The starting design was a nanobody directed at a halobacterial output domain-containing protein from Haloarcula.

Target sequence: MNRKSTRTRSGERSVSATVVSAVADYKGVNEFALDRALYNVIDPDALDNLFKQSRGVVRFDYLDCIVAVNQDGVVTVSSEGDCG

Starting nanobody: QVQLVESGGGLVQAGDSLRLSCAASGRTFSRYDMGWFRQALGKEREFVAVINWNGRFTYYTDSVKGRFTISRDNAKNTVYLQMNSLKPEDTAVYYCARIGGYIDDIRNIAKYVDYWGQGTQVTVSS

The two are predicted to dock like this:
Amino acid sequence: MNRKSTRTRSGERSVSATVVSAVADYKGVNEFALDRALYNVIDPDALDNLFKQSRGVVRFDYLDCIVAVNQDGVVTVSSEGDCG
Amino acid sequence: QVQLVESGGGLVQAGDSLRLSCAASGRTFSRYDMGWFRQALGKEREFVAVINWNGRFTYYTDSVKGRFTISRDNAKNTVYLQMNSLKPEDTAVYYCARIGGYIDDIRNIAKYVDYWGQGTQVTVSS
Repeated sequence: MNRKSTRTRSGERSVSATVVSAVADYKGVNEFALDRALYNVIDPDALDNLFKQSRGVVRFDYLDCIVAVNQDGVVTVSSEGDCG
Repeated sequence: QVQLVESGGGLVQAGDSLRLSCAASGRTFSRYDMGWFRQALGKEREFVAVINWNGRFTYYTDSVKGRFTISRDNAKNTVYLQMNSLKPEDTAVYYCARIGGYIDDIRNIAKYVDYWGQGTQVTVSS
């Protein structure tokens, strides 16, 4: 059974920054030394501006984790095995 | 809309310690990564240290590792730089910075700064 961690975007912090912090926390690693930048996986600006008035969820792989983001900036990180 | 005010700079002798403080305005301080940069006369502004929003992770330029410590107090909206074993080459204007974006490469961290402080001078004489 895979572990799951949830983090909500708050204040003026971008969704992309929330994703990076959430994954780093889930993996227990220094977010400043992550071995693969989010930009190489998904467009951070597109992610930050995706949900204007619509509802939905975007799921993508990042650092061998499954990341899900919804319209409220709720970020869920879960394992596909090697995520942490 | 956000102001960063540095203090604690001054003239000291080699081997001395100094503690810089940076007071941030606004209620969102605890949501942002914060950093210190410095600029020596005639040189480009260079990265010194960064601390993430909750204080869990730090990163330092090689020349200050083991001598400088970045920390933060989110209740006081303040970030600190403790500078020990100061050397003449540490002489510079030190700037507090708020990181407004996602850092994809620490070597380019200055690109992600959205607010800079005014700077505080640190001068280390031999």

Numbering runs sequentially along each chain, not by an antibody scheme. All structures were predicted, and every binding outcome was computed from them rather than measured.

The binder's Asp33, Val50, Asn52, Tyr59, Ile103 and Ile106 gathered around target Phe32. CDR1 lay along the target loop from Ser10 to Glu12, while Tyr102 in CDR3 reached target Val20, Leu38 and Pro44. Binder Arg56 and Arg98 formed salt bridges with target Asp25 and Glu12, respectively. This design was the first parent, the best design so far, against which each mutant was compared.

## Mutant 1

Phe57 to Asn left predicted binding unchanged. The CDR2 ring had rested on target Val29 and Asn30. The mutant could not be placed reliably, so the role of the smaller, polar amide was unknown.

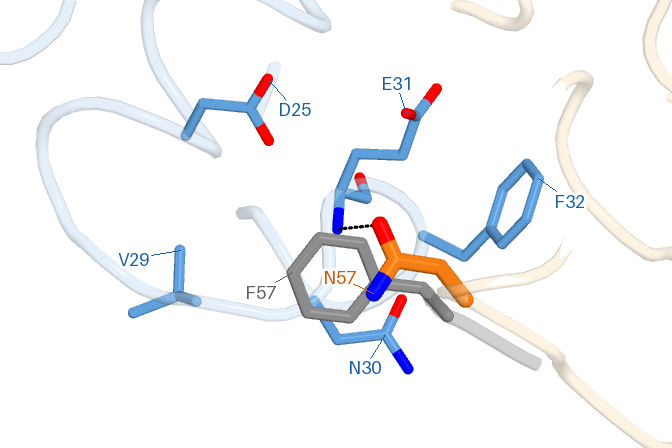
Phe57 to Asn near target Val29, Asn30 and Phe32, with the old side chain gray, the new one orange and target residues blue. These views use one predicted model apiece and draw its polar contacts as dashes; the discussion ignores those that don't recur across predictions.

## Mutant 2

Thr58 to Val was predicted to bind worse. This CDR2 residue had hydrogen-bonded to target Asn30 through its backbone, which valine retains. With the mutant's pose uncertain, the contacts did not explain the cost of replacing a hydroxyl with a methyl.

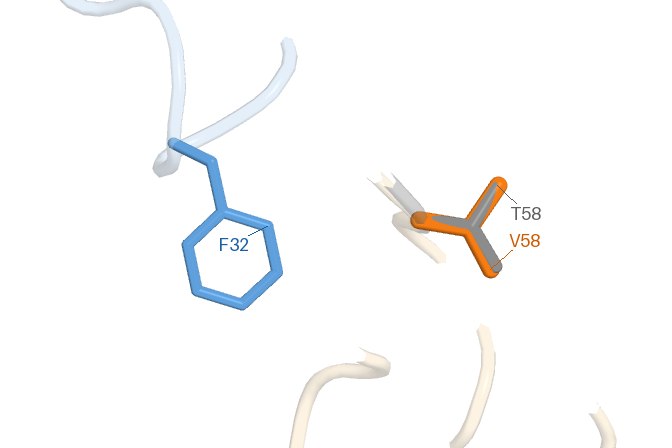
Thr58 to Val near target Phe32, with the mutant laid onto the parent's pose.

## Mutant 3

With Ala110 to Leu, predicted binding stayed about level. This CDR3 position had made no consistent contact with the target, and no dependable pose emerged to show the longer side chain finding one.

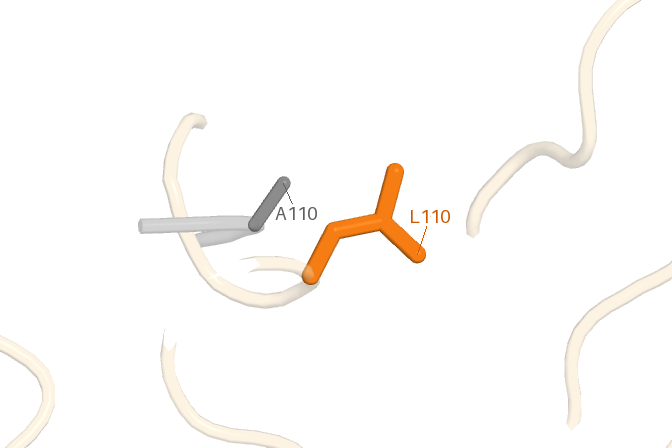
Ala110 to Leu, with no target residue close enough to draw.

## Mutant 4

Arg31 to Trp with Phe57 to Ile was expected to reduce affinity. Arg31 in CDR1 had touched target Ser10, and Phe57 had covered target Val29 and Asn30. Greasy replacements may have suited these partly polar loops poorly, but the pose was unresolved and neither mutation could be blamed alone.

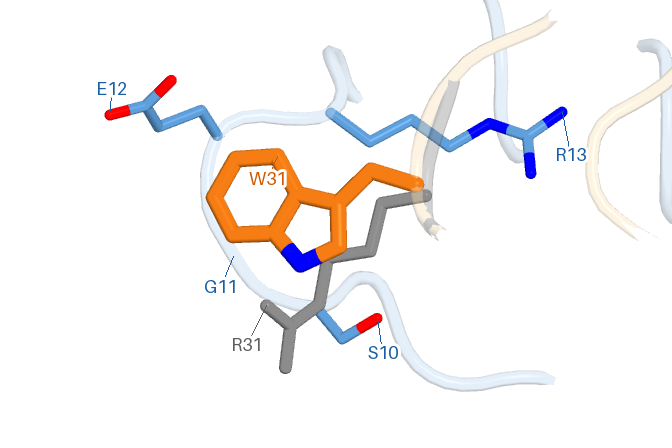
Arg31 to Trp beside target Ser10 to Arg13, with the mutant laid onto the parent's pose.

## Mutant 5

Asn52 to Ser, Asp104 to Ser and Ile106 to Phe together reduced predicted binding. Asn52 had lain against target Glu31 and Phe32, Ile106 against the same ring, and Asp104 had grazed target Ala37 and Tyr39. Resizing two neighbours of that ring may have spoiled the fit, though no reliable pose supported this. The starting design remained the parent.

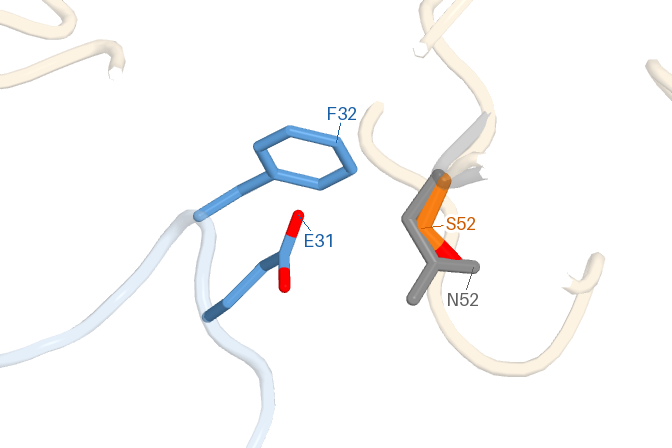
Asn52 to Ser near target Glu31 and Phe32, with the mutant laid onto the parent's pose.

## Mutant 6

Arg31 to Asp, Asp33 to Glu and Ile103 to Val greatly improved predicted binding. Where Arg31 had only leaned on target Ser10, Asp31 hydrogen-bonded to it, and its backbone bonded to target Arg13. The longer Glu33 formed a salt bridge with Arg13, although it remained near the like-charged target Glu31. Val103 gave up isoleucine's contact with target Phe32, and binder Asn52 gained a hydrogen bond to target Glu31.

A more acidic CDR1 plausibly suited this arginine-rich stretch of the target, but the three contributions were not separated. This mutant became the parent.

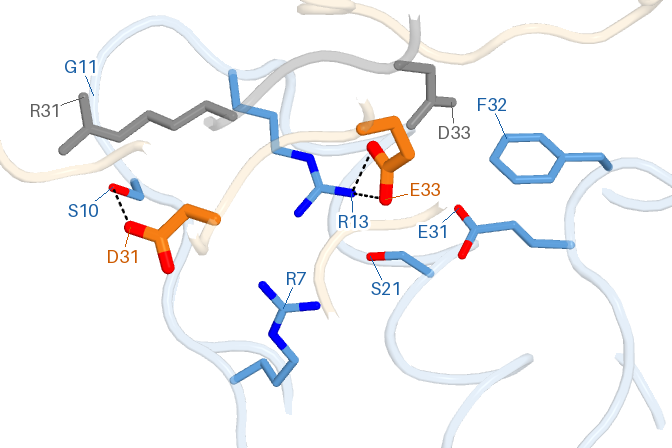
Asp33 to Glu and Arg31 to Asp among target Ser10, Arg13, Glu31 and Phe32.

## Mutant 7

Tyr59 to Trp with Asp104 to Gly was predicted to bind better. The larger CDR2 ring kept target Phe32 and also reached Ala33. Asp104 had rested on target Tyr39, whereas Gly104 lay lightly against target Val20, Glu31, Leu34 and Ala37. Binder Tyr102 now met target Glu31 and Phe32 and bonded to the Glu31 backbone, while CDR2 lost hydrogen bonds to target Asp25.

Glycine may have let CDR3 settle where a side chain would not fit. Both mutations were carried into the new parent.

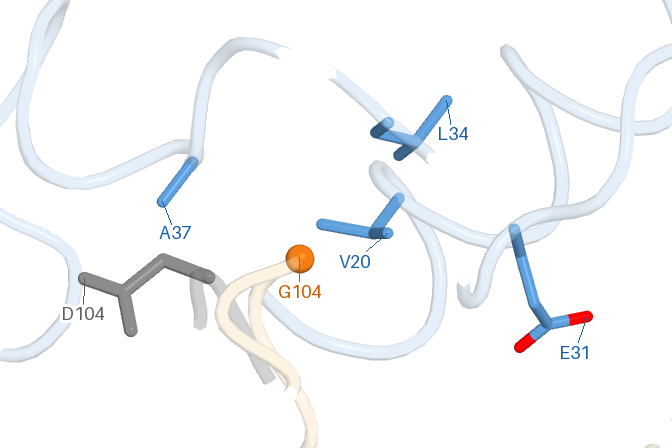
Asp104 to Gly near target Val20, Glu31, Leu34 and Ala37, with the old binder laid onto the new pose.

## Mutant 8

Predicted binding fell sharply with Tyr102 to Ala and Ile109 to Asp. Tyr102 had spanned target Val20, Glu31 and Phe32, while Ile109 had no regular target partner. The mutant had no trustworthy pose. Losing the ring was the likelier cause, although a new charge at 109 could also have disturbed CDR3.

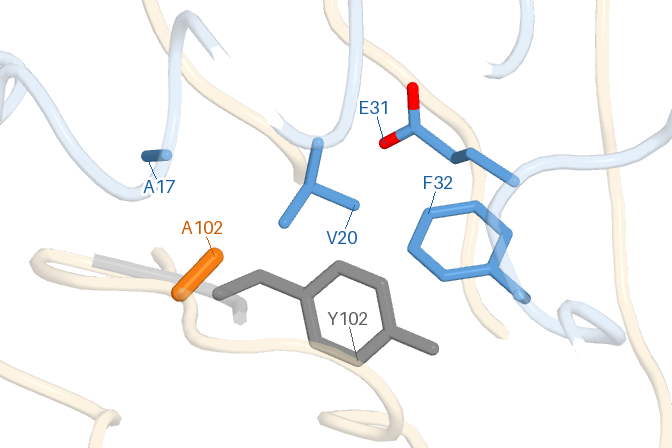
Tyr102 to Ala near target Val20, Glu31 and Phe32.

## Mutant 9

Asp31 to Gln with Phe57 to Leu was predicted to bind worse. The neutral Gln31 exchanged hydrogen bonds to target Ser10 and Arg13 for one to the target Glu12 backbone. Leu57 kept target Asn30 and Phe32 but lost Val29, and binder Asn52 lost its bond to target Glu31. Either mutation could have been responsible.

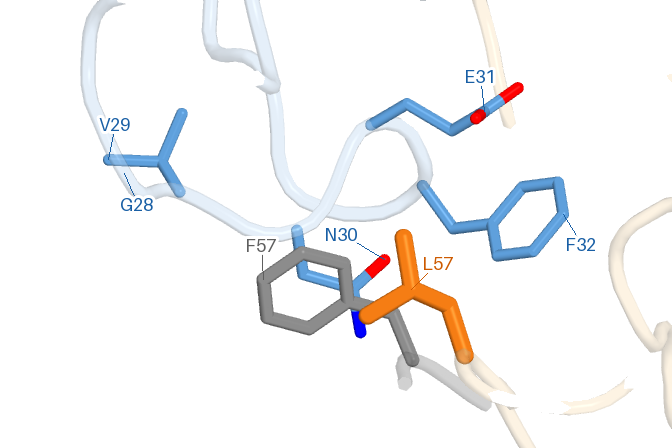
Phe57 to Leu beside target Val29, Asn30 and Phe32.

## Mutant 10

Glu33 to Asp made no appreciable difference to predicted binding. The shorter acid lost the salt bridge to target Arg13 and its packing on target Glu31 and Phe32. CDR1 also shifted, with binder Asp31 leaving target Ser10 for Gly11 and Glu12. The salt bridge therefore seemed dispensable here, perhaps because the new contacts compensated. The parent kept Glu33.

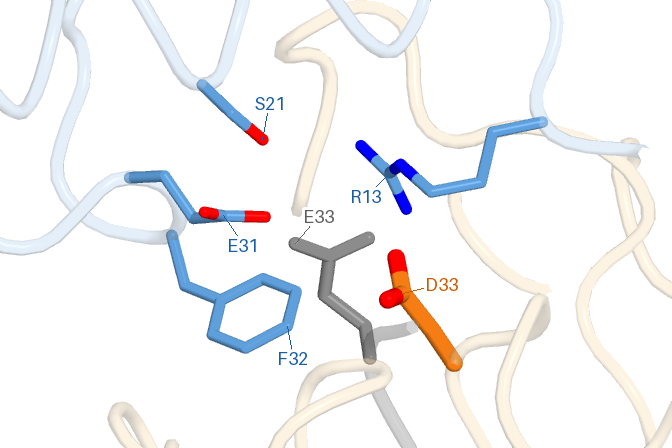
Glu33 to Asp near target Arg13, Glu31 and Phe32.

## Mutant 11

Asp105 to Gly was expected to reduce affinity. This CDR3 aspartate had both packed against and hydrogen-bonded to target Tyr39. Glycine instead made a backbone bond with target Glu31. CDR1 shifted just as in the preceding, neutral mutant, so the lost hold on Tyr39, or extra loop flexibility, seemed the better explanation.

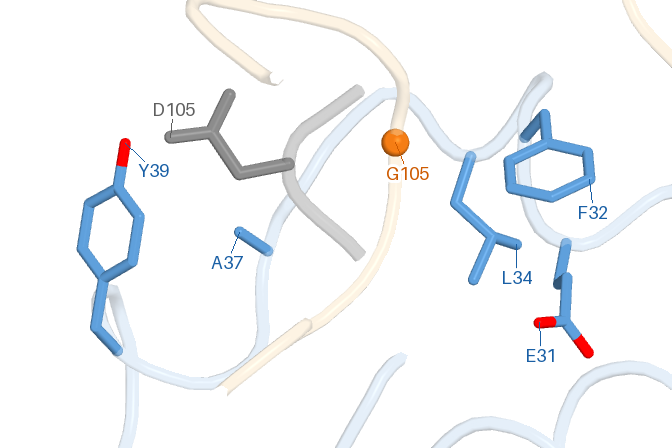
Asp105 to Gly near target Glu31, Ala37 and Tyr39.

## Mutant 12

Gly104 to Val was predicted to bind far worse. Valine left the spot by target Val20, Glu31, Leu34 and Ala37 and lay on target Tyr39, as aspartate once had. Binder Tyr102 lost target Glu31 and Phe32 and moved toward Ser16. This largely undid the rearrangement in mutant 7, suggesting that the closer fit depended on glycine's small size or backbone freedom.

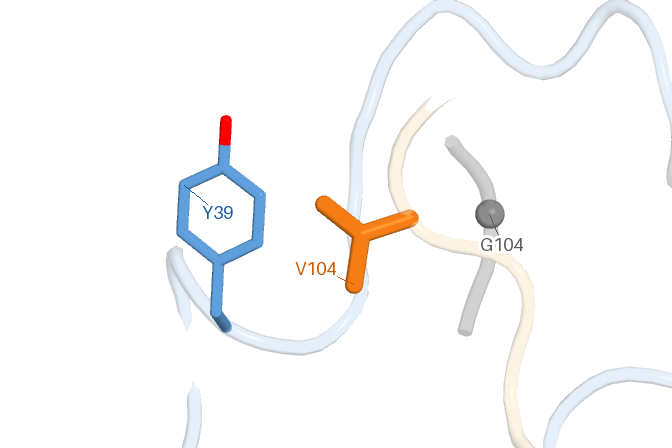
Gly104 to Val near target Tyr39, with the old binder laid onto the new pose.

## Mutant 13

Asp31 to Glu with Gly104 to Ile also reduced predicted binding steeply. The binder's new glutamate preserved the hydrogen bonds to target Ser10 and Arg13. Ile104, however, moved onto target Tyr39, and binder Tyr102 again parted from target Glu31. The resemblance to the valine mutant pointed to the branched side chain at 104.

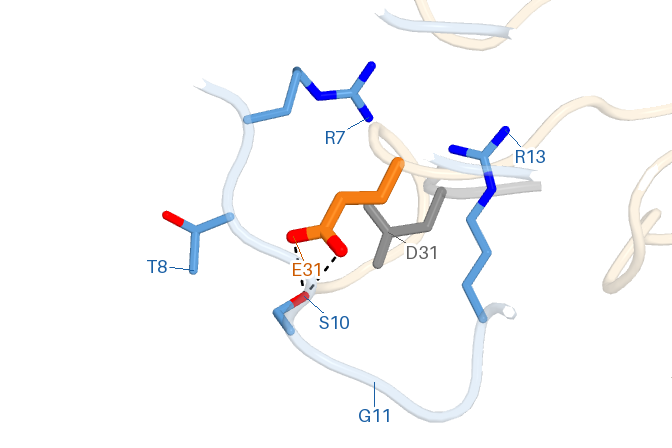
Asp31 to Glu near target Arg7, Ser10 and Arg13.

## Mutant 14

Val50 to Ile with Asn52 to Tyr gave a large drop in predicted binding. Ile50 still touched target Phe32. Tyr52 lost asparagine's hydrogen bond to target Glu31 but reached target Ser21 and Asp25, bonding to both. Meanwhile, binder Tyr102 lost its bond to the target Glu31 backbone, and Val103 lost target Tyr39. The added CDR2 bulk may have won contacts at the expense of the CDR3 fit.

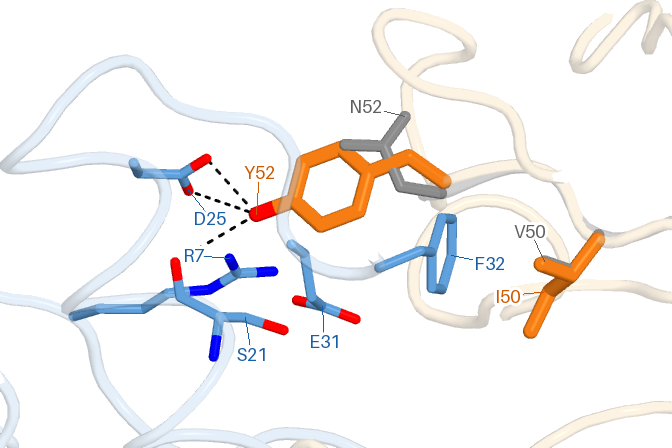
Asn52 to Tyr and Val50 to Ile near target Ser21, Asp25, Glu31 and Phe32.

## Mutant 15

Asp31 to Lys, Trp59 to Tyr and Val103 to Ile were together predicted to bind worse. Lys31 lost the hydrogen bond to target Ser10 and brought positive charge near Arg13. Tyr59 no longer reached target Ala33. Ile103 kept valine's backbone bond to target Leu38 and packing on Tyr39 and Pro44, and added Ser16, but binder Tyr102 lost target Val20. Any of the three could have contributed.

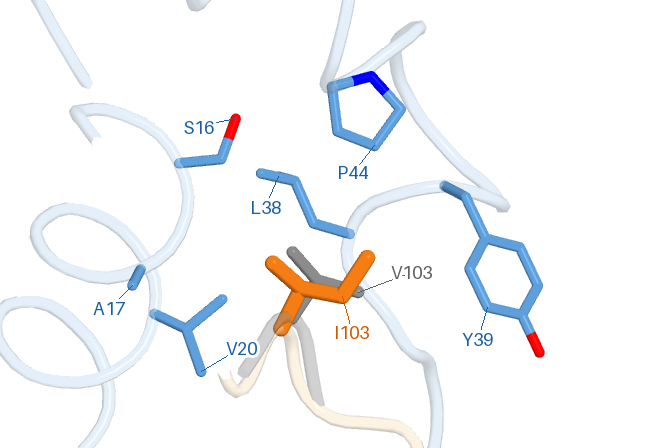
Val103 to Ile near target Ser16, Leu38, Tyr39 and Pro44.

## Mutant 16

Asn108 to Phe with Tyr112 to Phe left predicted binding much the same. Both CDR3 residues had only brushed target Tyr39. Phe108 still did, and Phe112 made no lasting contact, so extra hydrophobicity at this edge apparently offered little.

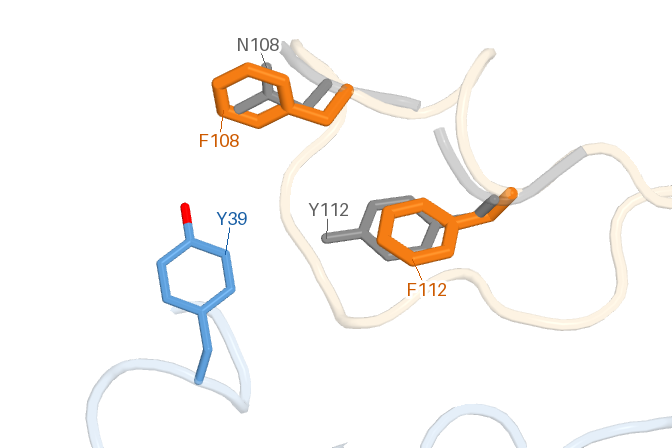
Asn108 to Phe and Tyr112 to Phe near target Tyr39.

## Mutant 17

Phe57 to Asn, now in a different parent from mutant 1, was expected to enhance affinity. Asparagine gave up target Val29, kept Asn30 and Phe32, and added packing on target Glu31 and a hydrogen bond to its backbone, which a phenyl ring cannot make. CDR1 also shifted toward target Glu12, but similar shifts had brought no gain in mutants 10 and 11.

Since the same mutation had been neutral earlier, its benefit probably depended on the fit created by the intervening changes. This mutant became the parent.

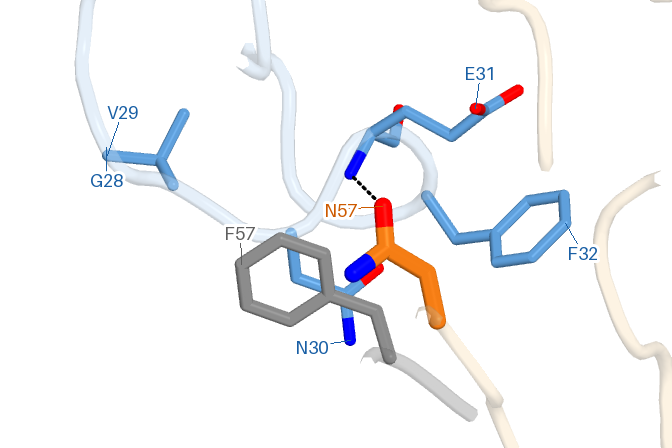
Phe57 to Asn beside target Asn30, Glu31 and Phe32.

## Mutant 18

Tyr32 to Phe left predicted binding essentially unchanged. The CDR1 ring still packed on target Glu12, but its hydrogen bond to that residue disappeared, as did one from binder Thr28. Binder Asp31 no longer sat near the like charge of Glu12, which may have offset the loss. Tyr32 was kept.

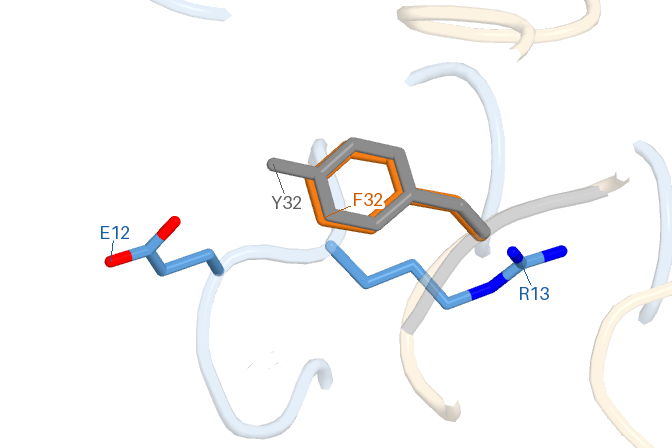
Tyr32 to Phe near target Glu12 and Arg13.

## The resulting design

Mutant 17 was the best overall, with a confidently modelled interface and far better predicted binding than the start. It carried Arg31 to Asp, Asp33 to Glu, Phe57 to Asn, Tyr59 to Trp, Ile103 to Val and Asp104 to Gly.

Final nanobody: QVQLVESGGGLVQAGDSLRLSCAASGRTFSDYEMGWFRQALGKEREFVAVINWNGRNTWYTDSVKGRFTISRDNAKNTVYLQMNSLKPEDTAVYYCARIGGYVGDIRNIAKYVDYWGQGTQVTVSS

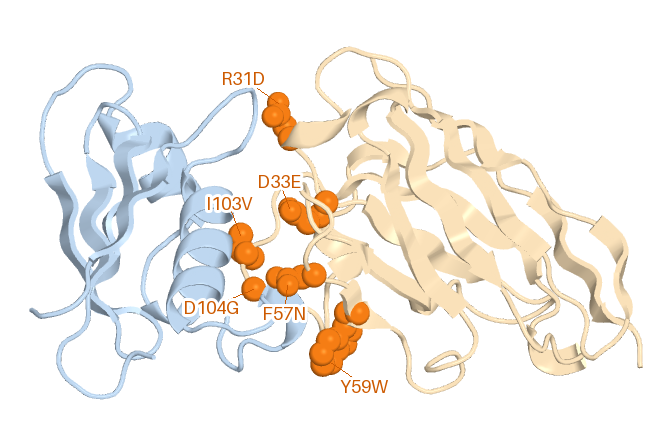
The final complex, with the target pale blue, the binder pale orange and side chains that differ from the start as orange spheres.

The predictions favored a binder that enclosed target Phe32 with Val50, Trp59, Tyr102 and Ile106, and met neighbouring target Glu31 with hydrogen bonds from the compact amides Asn52 and Asn57. In CDR3, they favored glycine at 104, which appeared to seat Tyr102 against target Val20, Glu31 and Phe32, along with Val103 and Asp105 against target Tyr39. An acidic residue at binder position 31 appeared to suit the target loop from Ser10 to Arg13, though it was never tested alone. Position 33 accepted either acid, and position 32 either tyrosine or phenylalanine.

The clearest things to avoid were a branched side chain at binder position 104, glycine at 105 and valine at 58. Mutants that enlarged 50 and 52, or removed the Tyr102 ring while charging 109, were also predicted to bind far worse. Added hydrophobic bulk at the peripheral positions 108 and 110 brought no predicted gain.